# Fitting a helical minibinder to superoxide dismutase

The chemical problem at this site on superoxide dismutase is its mixed surface. Tryptophans, tyrosines and other nonpolar residues sit among histidines, lysines and asparagines, so a binder has to cover greasy patches without leaving buried polar groups short of partners.

Target sequence: MSKSTFEVHWGKHHRTYVNNLNNQIQGKDLESKSLEEIVKATWNGGSPSPEFNNAAQSWNHKFFWHSMKPGGGGEPSGELKSAIEKDFGSIEDFKKEFSTAGATQFGSGWAWLVKDGDKLKVIKTPNAETPLASGAGVPLLTMDVWEHAYYLDVQNRRPDYIKTFLGELVNWDAVAERFASA

Starting minibinder, with three helices and 63 residues: MTAAEKFIVGTLVSFAESLEDGSDPLSASFVLEDVDDMIEVFGYENLSDEVKEIVEDFYEKYR

Predicted complex (target, then binder):
Amino acid sequence: MSKSTFEVHWGKHHRTYVNNLNNQIQGKDLESKSLEEIVKATWNGGSPSPEFNNAAQSWNHKFFWHSMKPGGGGEPSGELKSAIEKDFGSIEDFKKEFSTAGATQFGSGWAWLVKDGDKLKVIKTPNAETPLASGAGVPLLTMDVWEHAYYLDVQNRRPDYIKTFLGELVNWDAVAERFASA
Amino acid sequence: MTAAEKFIVGTLVSFAESLEDGSDPLSASFVLEDVDDMIEVFGYENLSDEVKEIVEDFYEKYR
């Protein structure tokens, strides 16, 4: 039954991460929680529950896509720019540190800009791990190196991807909005 | 192609290679949802006809 049920839903389309997560949380306390609440509740201090991978990957990927826009890139402005310059020295130095985090994350993972108290930091995380759950900082920007890094490392495409992400895709207005709310 | 279109095509190529490798059945589920979210953010209507065809061919093959 469960295999044939999944094959029917899978064989037509898979519509959202939420459908898989909903199957895992059906009839549990988590069912009444938001996606962010589920991610936080299932991390368990680094000993994640079975639901964590689907919840966190759903959240991480949606956060990633909304970190970008057509015709993005360039530089931050306003208070976000000032904060980056204060904590990294320059926008160029921030971009170098972020690029290094993305390039050096071994295997599947993410590079992040986070706000930890009054400080901006660059971190990297493996697999589905996320600062949303660990408390390493409030996430402001992420870059997915999971799909590209796992299968494209040998092709030297990762540096071009990172350059394009920072130069032409980042939605700095979205990052600034997150910064103002952090 | 625009930078966004190059990113979309490069992402689809990477996803196709992952799916053909067969190393992670759960990746297939994530890949299709990721493609949906990616196309929503960038806007299907904003893509050139060439890139629209690539996106449609990807869906036809892996959906």

Every structure and binding effect here is computed rather than measured. Each trial modifies the running best, and only changes that improve on it carry forward.

## Helix 2 and the neighboring end of helix 1

The first trial is M38W, in helix 2, where binder Met38 rests against target Trp65. In terms of binding the target, it presumably makes the binder inferior to the starting design. The model gives no reliable pose, so there are no new contacts to inspect. An indole may be too bulky for a space that suits flexible methionine.

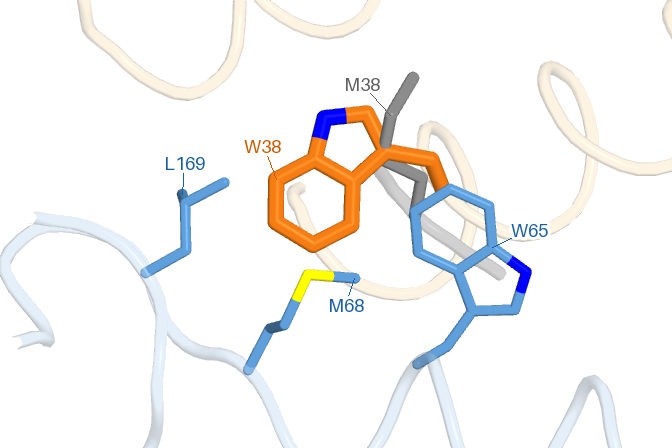
M38W, with the old side chain in gray, the new one in orange, and target Trp65, Met68 and Leu169 in blue. Each close-up shows one of several predicted models, with close polar atoms joined by dashes; the text follows the consensus of the predictions, so the two can differ.

E33L replaces a helix 2 glutamate that lies against target Thr16 and Tyr17. Introducing it is predicted to keep the binder's affinity about the same. Leucine touches both residues and adds target His13, so a little more nonpolar contact here apparently earns nothing.

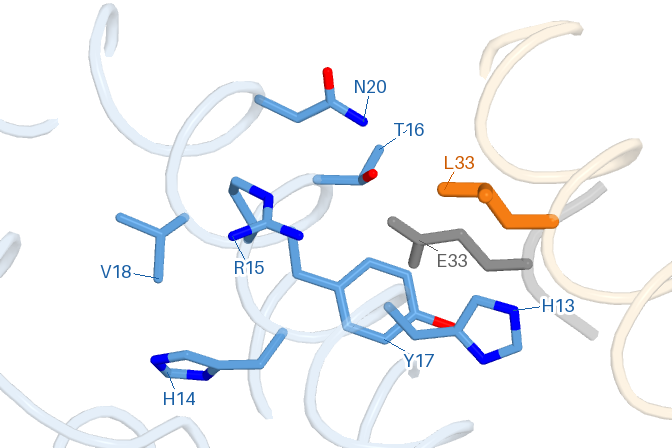
E33L beside target His13, Thr16 and Tyr17.

S29Q lengthens a helix 2 serine that hydrogen bonds to target Asn20. Scoring it suggests essentially unchanged binding in the model. Glutamine leans on target Thr16 instead, the binder shifts, and binder Phe7 loses target Phe64. The gains and losses may simply cancel.

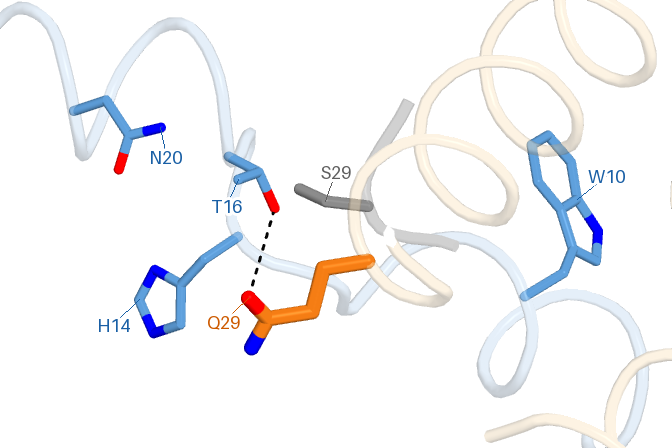
S29Q with target Trp10, His14, Thr16 and Asn20.

S18G removes a helix 1 side chain that has no consistent target partner. For binding, this presumably leaves the design on par with the running best. Glycine finds no partner either, and although the pose moves, the serine seems to contribute little at this stage.

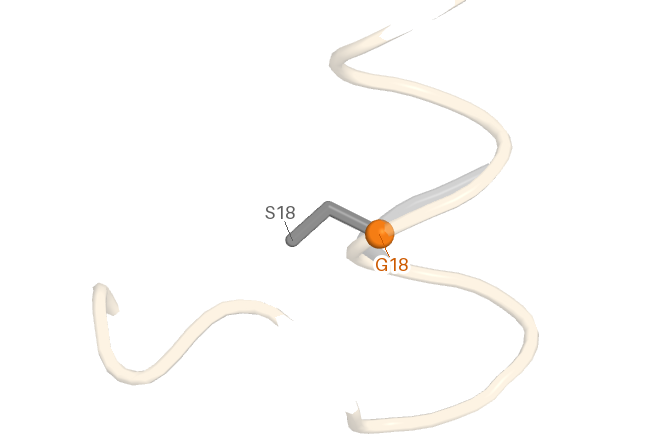
S18G, with the old binder overlaid on the new pose and no target residue near enough to draw.

D34L changes a helix 2 aspartate that hydrogen bonds to target Tyr17, His61 and Trp65 and presses against the latter two. Introducing it raises the predicted affinity, and it joins the running best. Leucine sits against target His61 while its backbone hydrogen bonds to target Trp65, and binder Leu32 picks up target His13. Stripping water from a carboxylate is expensive, and the aspartate's hydrogen bonds probably fail to repay that cost among these rings.

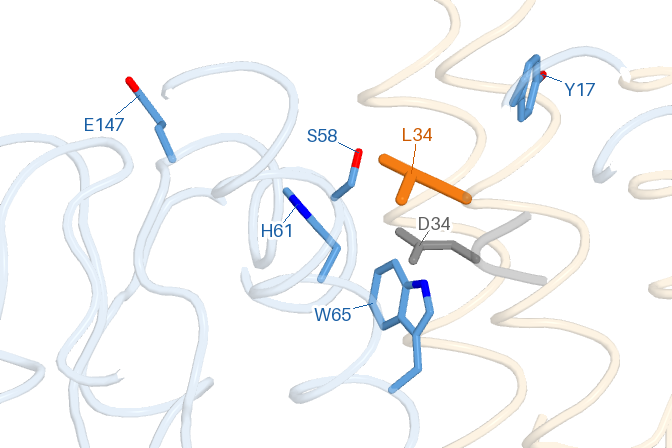
D34L among target Tyr17, Ser58, His61 and Trp65.

E33D shortens binder Glu33, which now touches only target Tyr17. Scoring it suggests better predicted binding, so it is carried forward with D34L. Aspartate contacts target Thr16 and Tyr17 and hydrogen bonds to the latter's backbone. Binder Asp36 and Tyr59 also gain target His14 and His13, respectively. A shorter polar side chain may let the helix settle in a way that glutamate and leucine do not.

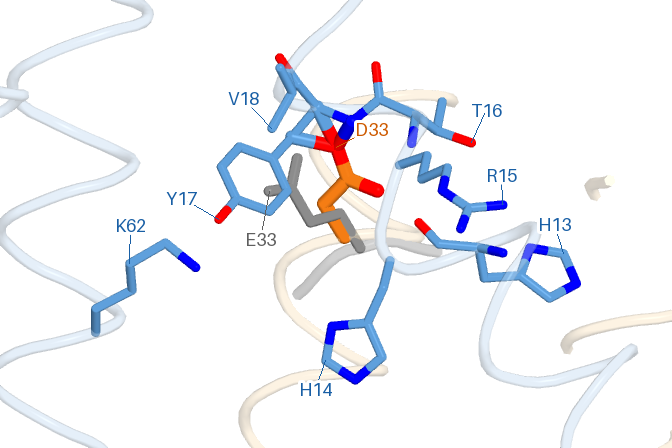
E33D near target His13, His14, Thr16 and Tyr17.

## Helix 3 and the aromatic patch around target Trp65

E56V alters a helix 3 glutamate that only grazes target Phe6 and His9. The binder presumably holds the target about as well as the running best does, and Glu56 stays. Valine rests on target Phe6, binder Ser14 meets target His148, and binder Asp37 hydrogen bonds to target His66. These additions apparently carry little net weight.

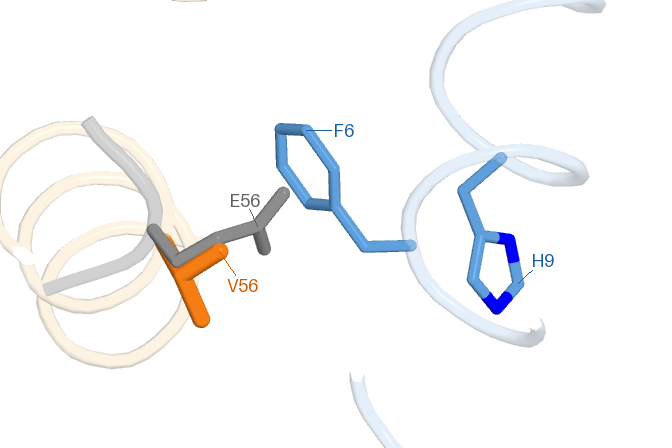
E56V beside target Phe6 and His9.

F15L takes away a helix 1 ring that lies against target Trp65. Introducing it lowers the predicted affinity. Leucine makes no lasting target contact, and binder Asp36 loses target His14. The smaller side chain probably cannot span the gap to the tryptophan.

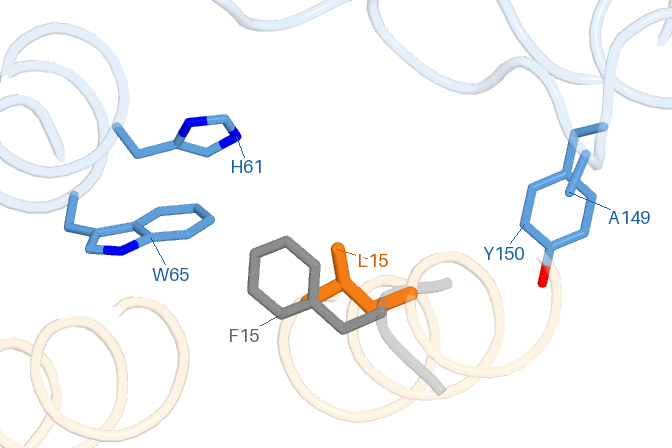
F15L with target His61, Trp65, Ala149 and Tyr150.

F7W enlarges the helix 1 phenylalanine nestled among target Phe64, Trp65, Met68, Tyr161 and Leu169. Scoring it suggests far poorer binding in the model. No dependable pose emerges, so the explanation is tentative, but this hydrophobic pocket may be sized for a single ring.

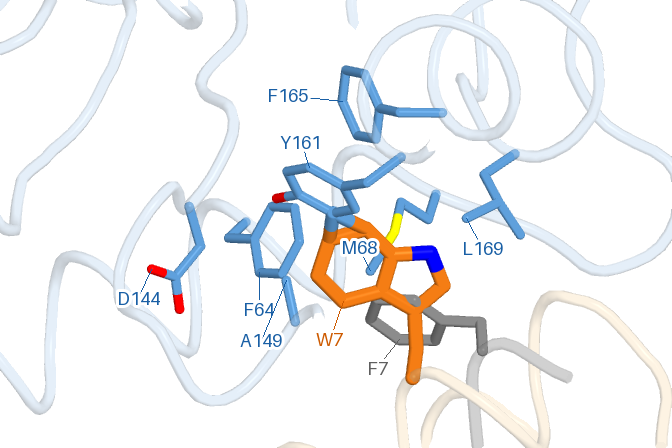
F7W among target Phe64, Met68, Tyr161 and Leu169.

S14T+L34I changes binder Ser14 in helix 1, which brushes target Ala149 and Tyr151, and binder Leu34, which contacts target His61 and Trp65. The pair presumably makes the binder far inferior to the running best. Threonine hydrogen bonds to the backbone of target Tyr150, and isoleucine keeps both of leucine's partners. However, binder Ala4, Phe15 and Asp36 lose target Pro70, Trp65 and His14, respectively. Both new residues are beta-branched, which can be awkward in a helix, but neither can be blamed alone.

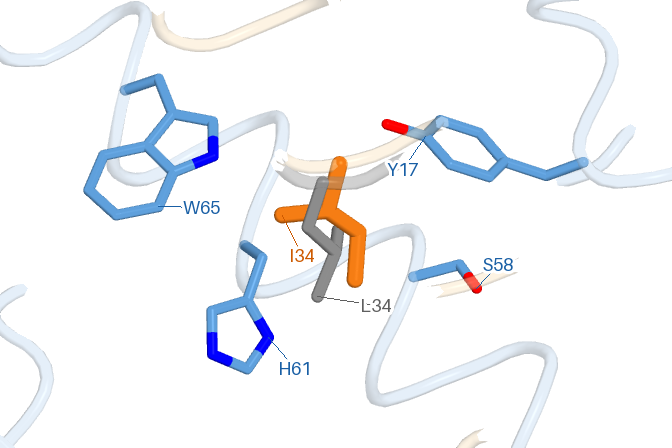
L34I with target Tyr17, Ser58, His61 and Trp65.

F7Y+I39L adds a hydroxyl to binder Phe7 in its hydrophobic pocket and reshapes binder Ile39, which touches target Trp10 from helix 2. Introducing both sharply lowers the predicted affinity. Tyrosine hydrogen bonds to target Trp65 and reaches Ala149 but gives up Tyr161 and Leu169, while the new leucine has no stable partner. The binder moves, and its Phe15 and Leu34 lose their links to target Trp65. The hydroxyl may suit the pocket poorly, though this trial does not isolate it.

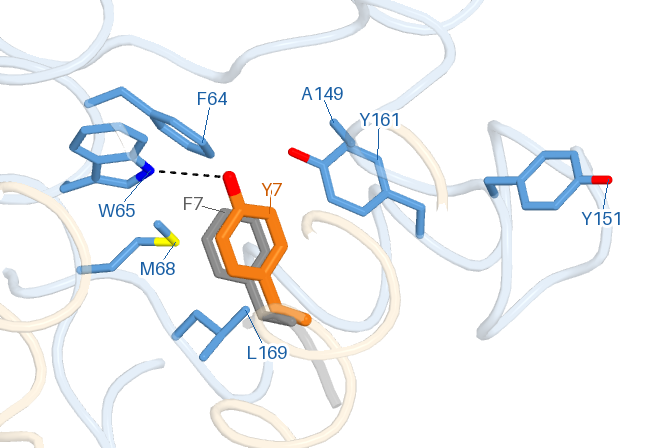
F7Y among target Phe64, Trp65, Met68 and Ala149.

F15L+Y59V removes two binder rings: Phe15, against target Trp65, and Tyr59 in helix 3, against target His9, Trp10 and His13. Scoring the pair suggests much poorer predicted binding. Leucine again lacks a steady contact, valine keeps only target Trp10, and binder Leu34 loses its backbone hydrogen bond. The drop exceeds that of F15L alone, implying that the tyrosine's broad coverage matters too.

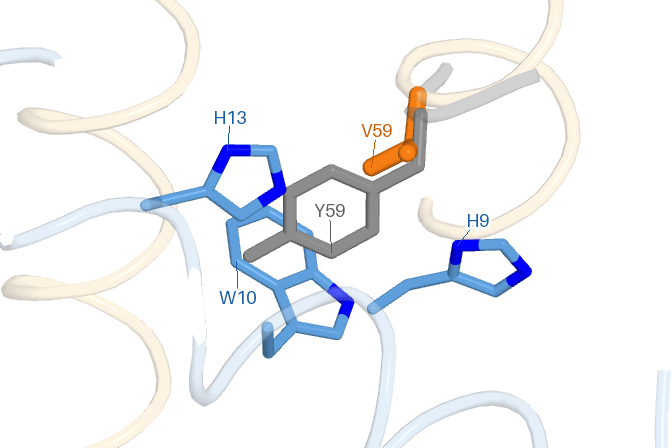
Y59V beside target His9, Trp10 and His13.

E56Y puts a ring where binder Glu56 skims target Phe6 and His9. In binding terms, it presumably leaves the design inferior to the running best. Tyrosine touches target Met1 and Phe6 and hydrogen bonds to the Met1 backbone. Despite some gains elsewhere, binder Ala4 loses target Pro70 and binder Asp36 loses target Trp10. Since valine is tolerated, the larger ring may be disturbing how the binder sits.

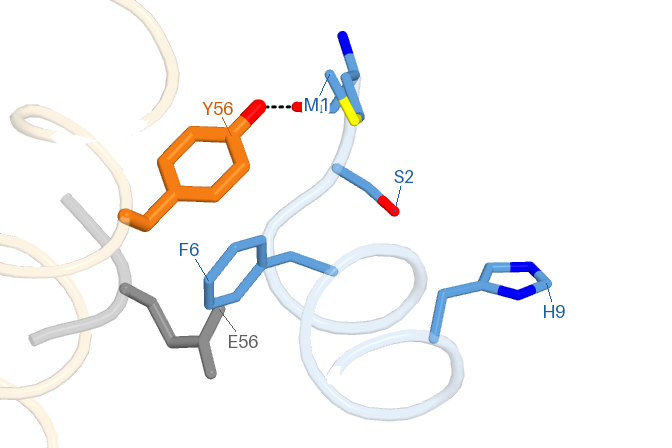
E56Y near target Met1, Ser2, Phe6 and His9.

L34Y enlarges the binder leucine that lies on target His61 and bonds through its backbone to target Trp65. Introducing it greatly lowers the computed affinity. Tyrosine contacts both rings and hydrogen bonds to target Asp144, but the pose changes and binder Phe7 loses target Phe64 and Met68. Making room for tyrosine probably compromises the packing of helix 1.

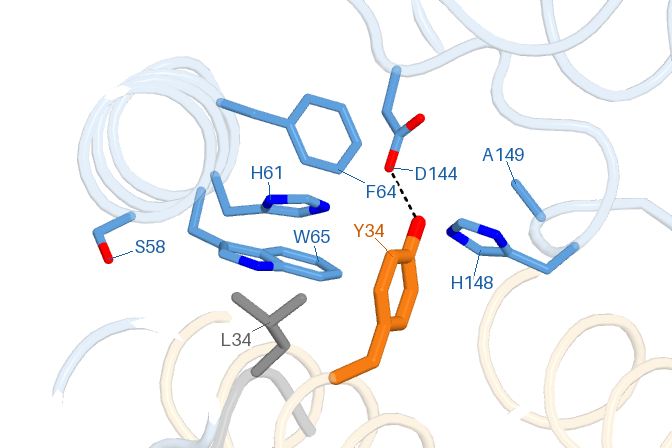
L34Y with target His61, Phe64, Trp65 and Asp144.

## The flanks of helix 2 and the face of helix 1

F30M replaces a helix 2 phenylalanine that now touches target Leu21 and Asn54. Scoring it suggests better binding in the model, and it is kept alongside D34L and E33D. Methionine retains only target Asn54, while binder Ser14 gains target His148 and binder Asp37 hydrogen bonds to target His66. A flexible chain may fit more easily, but E56V brings those same gains without benefit, so contacts alone do not explain the result.

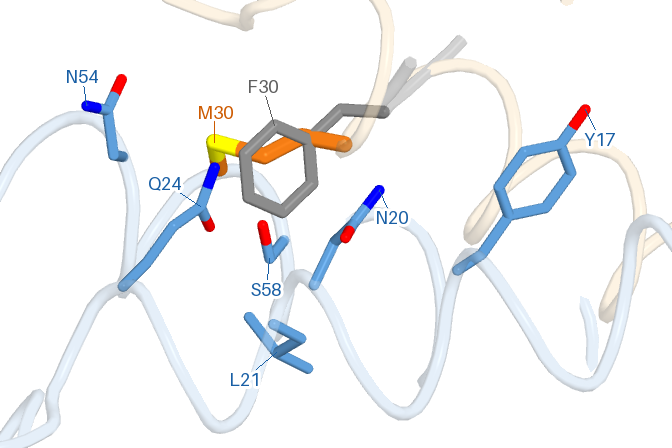
F30M near target Tyr17, Leu21, Asn54 and Ser58.

F7W+I39M changes binder Phe7, currently against target Phe64, Trp65, Met68 and Leu169, and binder Ile39, against target Trp10. Together they presumably make binding far inferior to that of the running best. Tryptophan keeps those pocket partners and adds target Tyr161, methionine hardly reaches target Trp10, and binder Phe42 loses target Lys69. Given the result for F7W alone, the indole plausibly makes its contacts at the price of strain, though I39M may contribute.

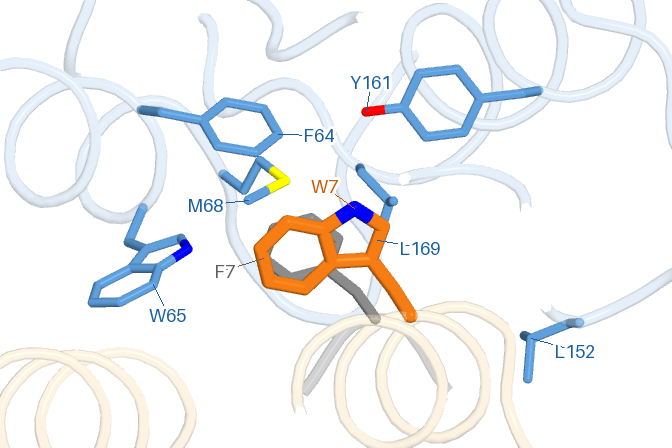
F7W among target Phe64, Trp65, Met68, Tyr161 and Leu169.

V13L+E17R alters two helix 1 residues: Val13, which touches target Tyr151, and Glu17, which hydrogen bonds to target His148. Introducing the pair raises the predicted affinity, and both carry forward. Leucine covers target Tyr151 and Leu152, whereas arginine has no regular partner. Binder Asp24 gains target Trp146, and binder Met30 gains target Ser58. Wider nonpolar coverage, the charge reversal or both could be responsible.

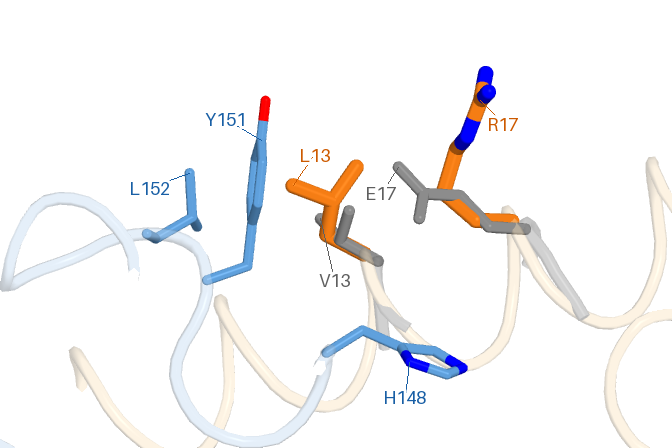
V13L+E17R beside target His148, Tyr151 and Leu152.

L26Y changes a binder loop leucine in glancing contact with target Gln57 and His61. Scoring it suggests about the same predicted binding, so it is not adopted. Tyrosine lies against target Gln57 and hydrogen bonds to it, but binder Phe15 loses target His61, perhaps offsetting the gain.

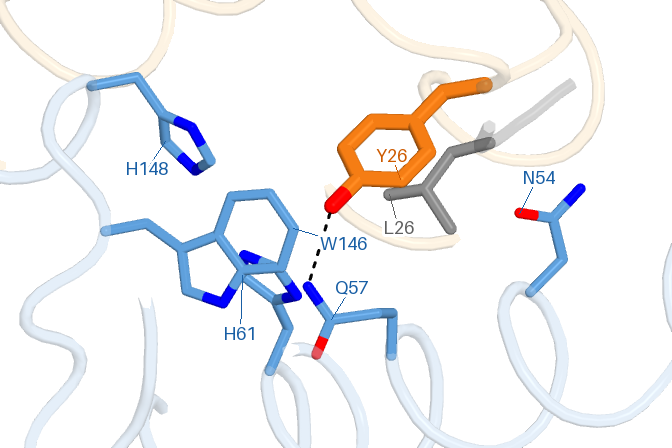
L26Y with target Asn54, Gln57, His61 and Trp146.

## The interface as a whole

The overall best design carries V13L+E17R+F30M+E33D+D34L. It is predicted to bind far better than the starting design, with a confidently modelled interface.

Its sequence: MTAAEKFIVGTLLSFARSLEDGSDPLSASMVLDLVDDMIEVFGYENLSDEVKEIVEDFYEKYR

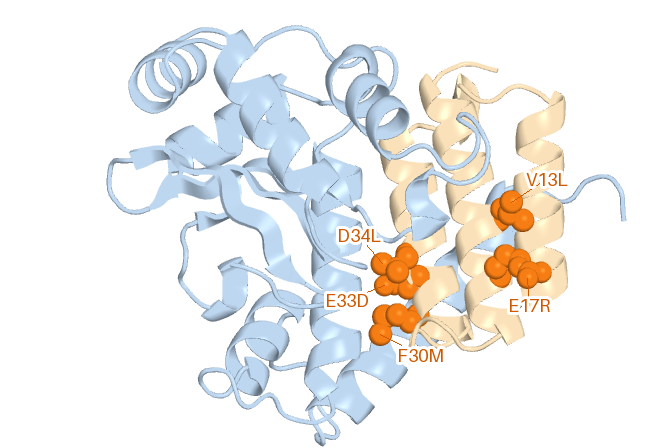
The whole final complex, with the target pale blue, the binder pale orange and the side chains that differ from the start as orange spheres.

The predictions favor a closely fitted nonpolar center around target His61 and Trp65. On the binder, that means phenylalanine at 7 for the pocket, phenylalanine at 15 for reach, leucine at 34 in place of a charge, and methionine at 38.

Around that center, they favor flexible methionine at binder position 30 and short aspartate at 33, which in the final model forms a salt bridge with target Lys62. Binder Leu13 and Arg17 are supported as a pair, and binder Tyr59 appears worth keeping against target Trp10. Binder positions 18, 26 and 29 tolerate the changes tried, and 56 accepts valine.

The predictions disfavor larger rings at binder positions 7, 34, 38 and 56, trimming the ring at 15, and the pairs S14T+L34I and F7Y+I39L. Several poorer variants gain a hydrogen bond while losing packing elsewhere, so the models favor side chains that fit their own site and leave the rest of the interface seated.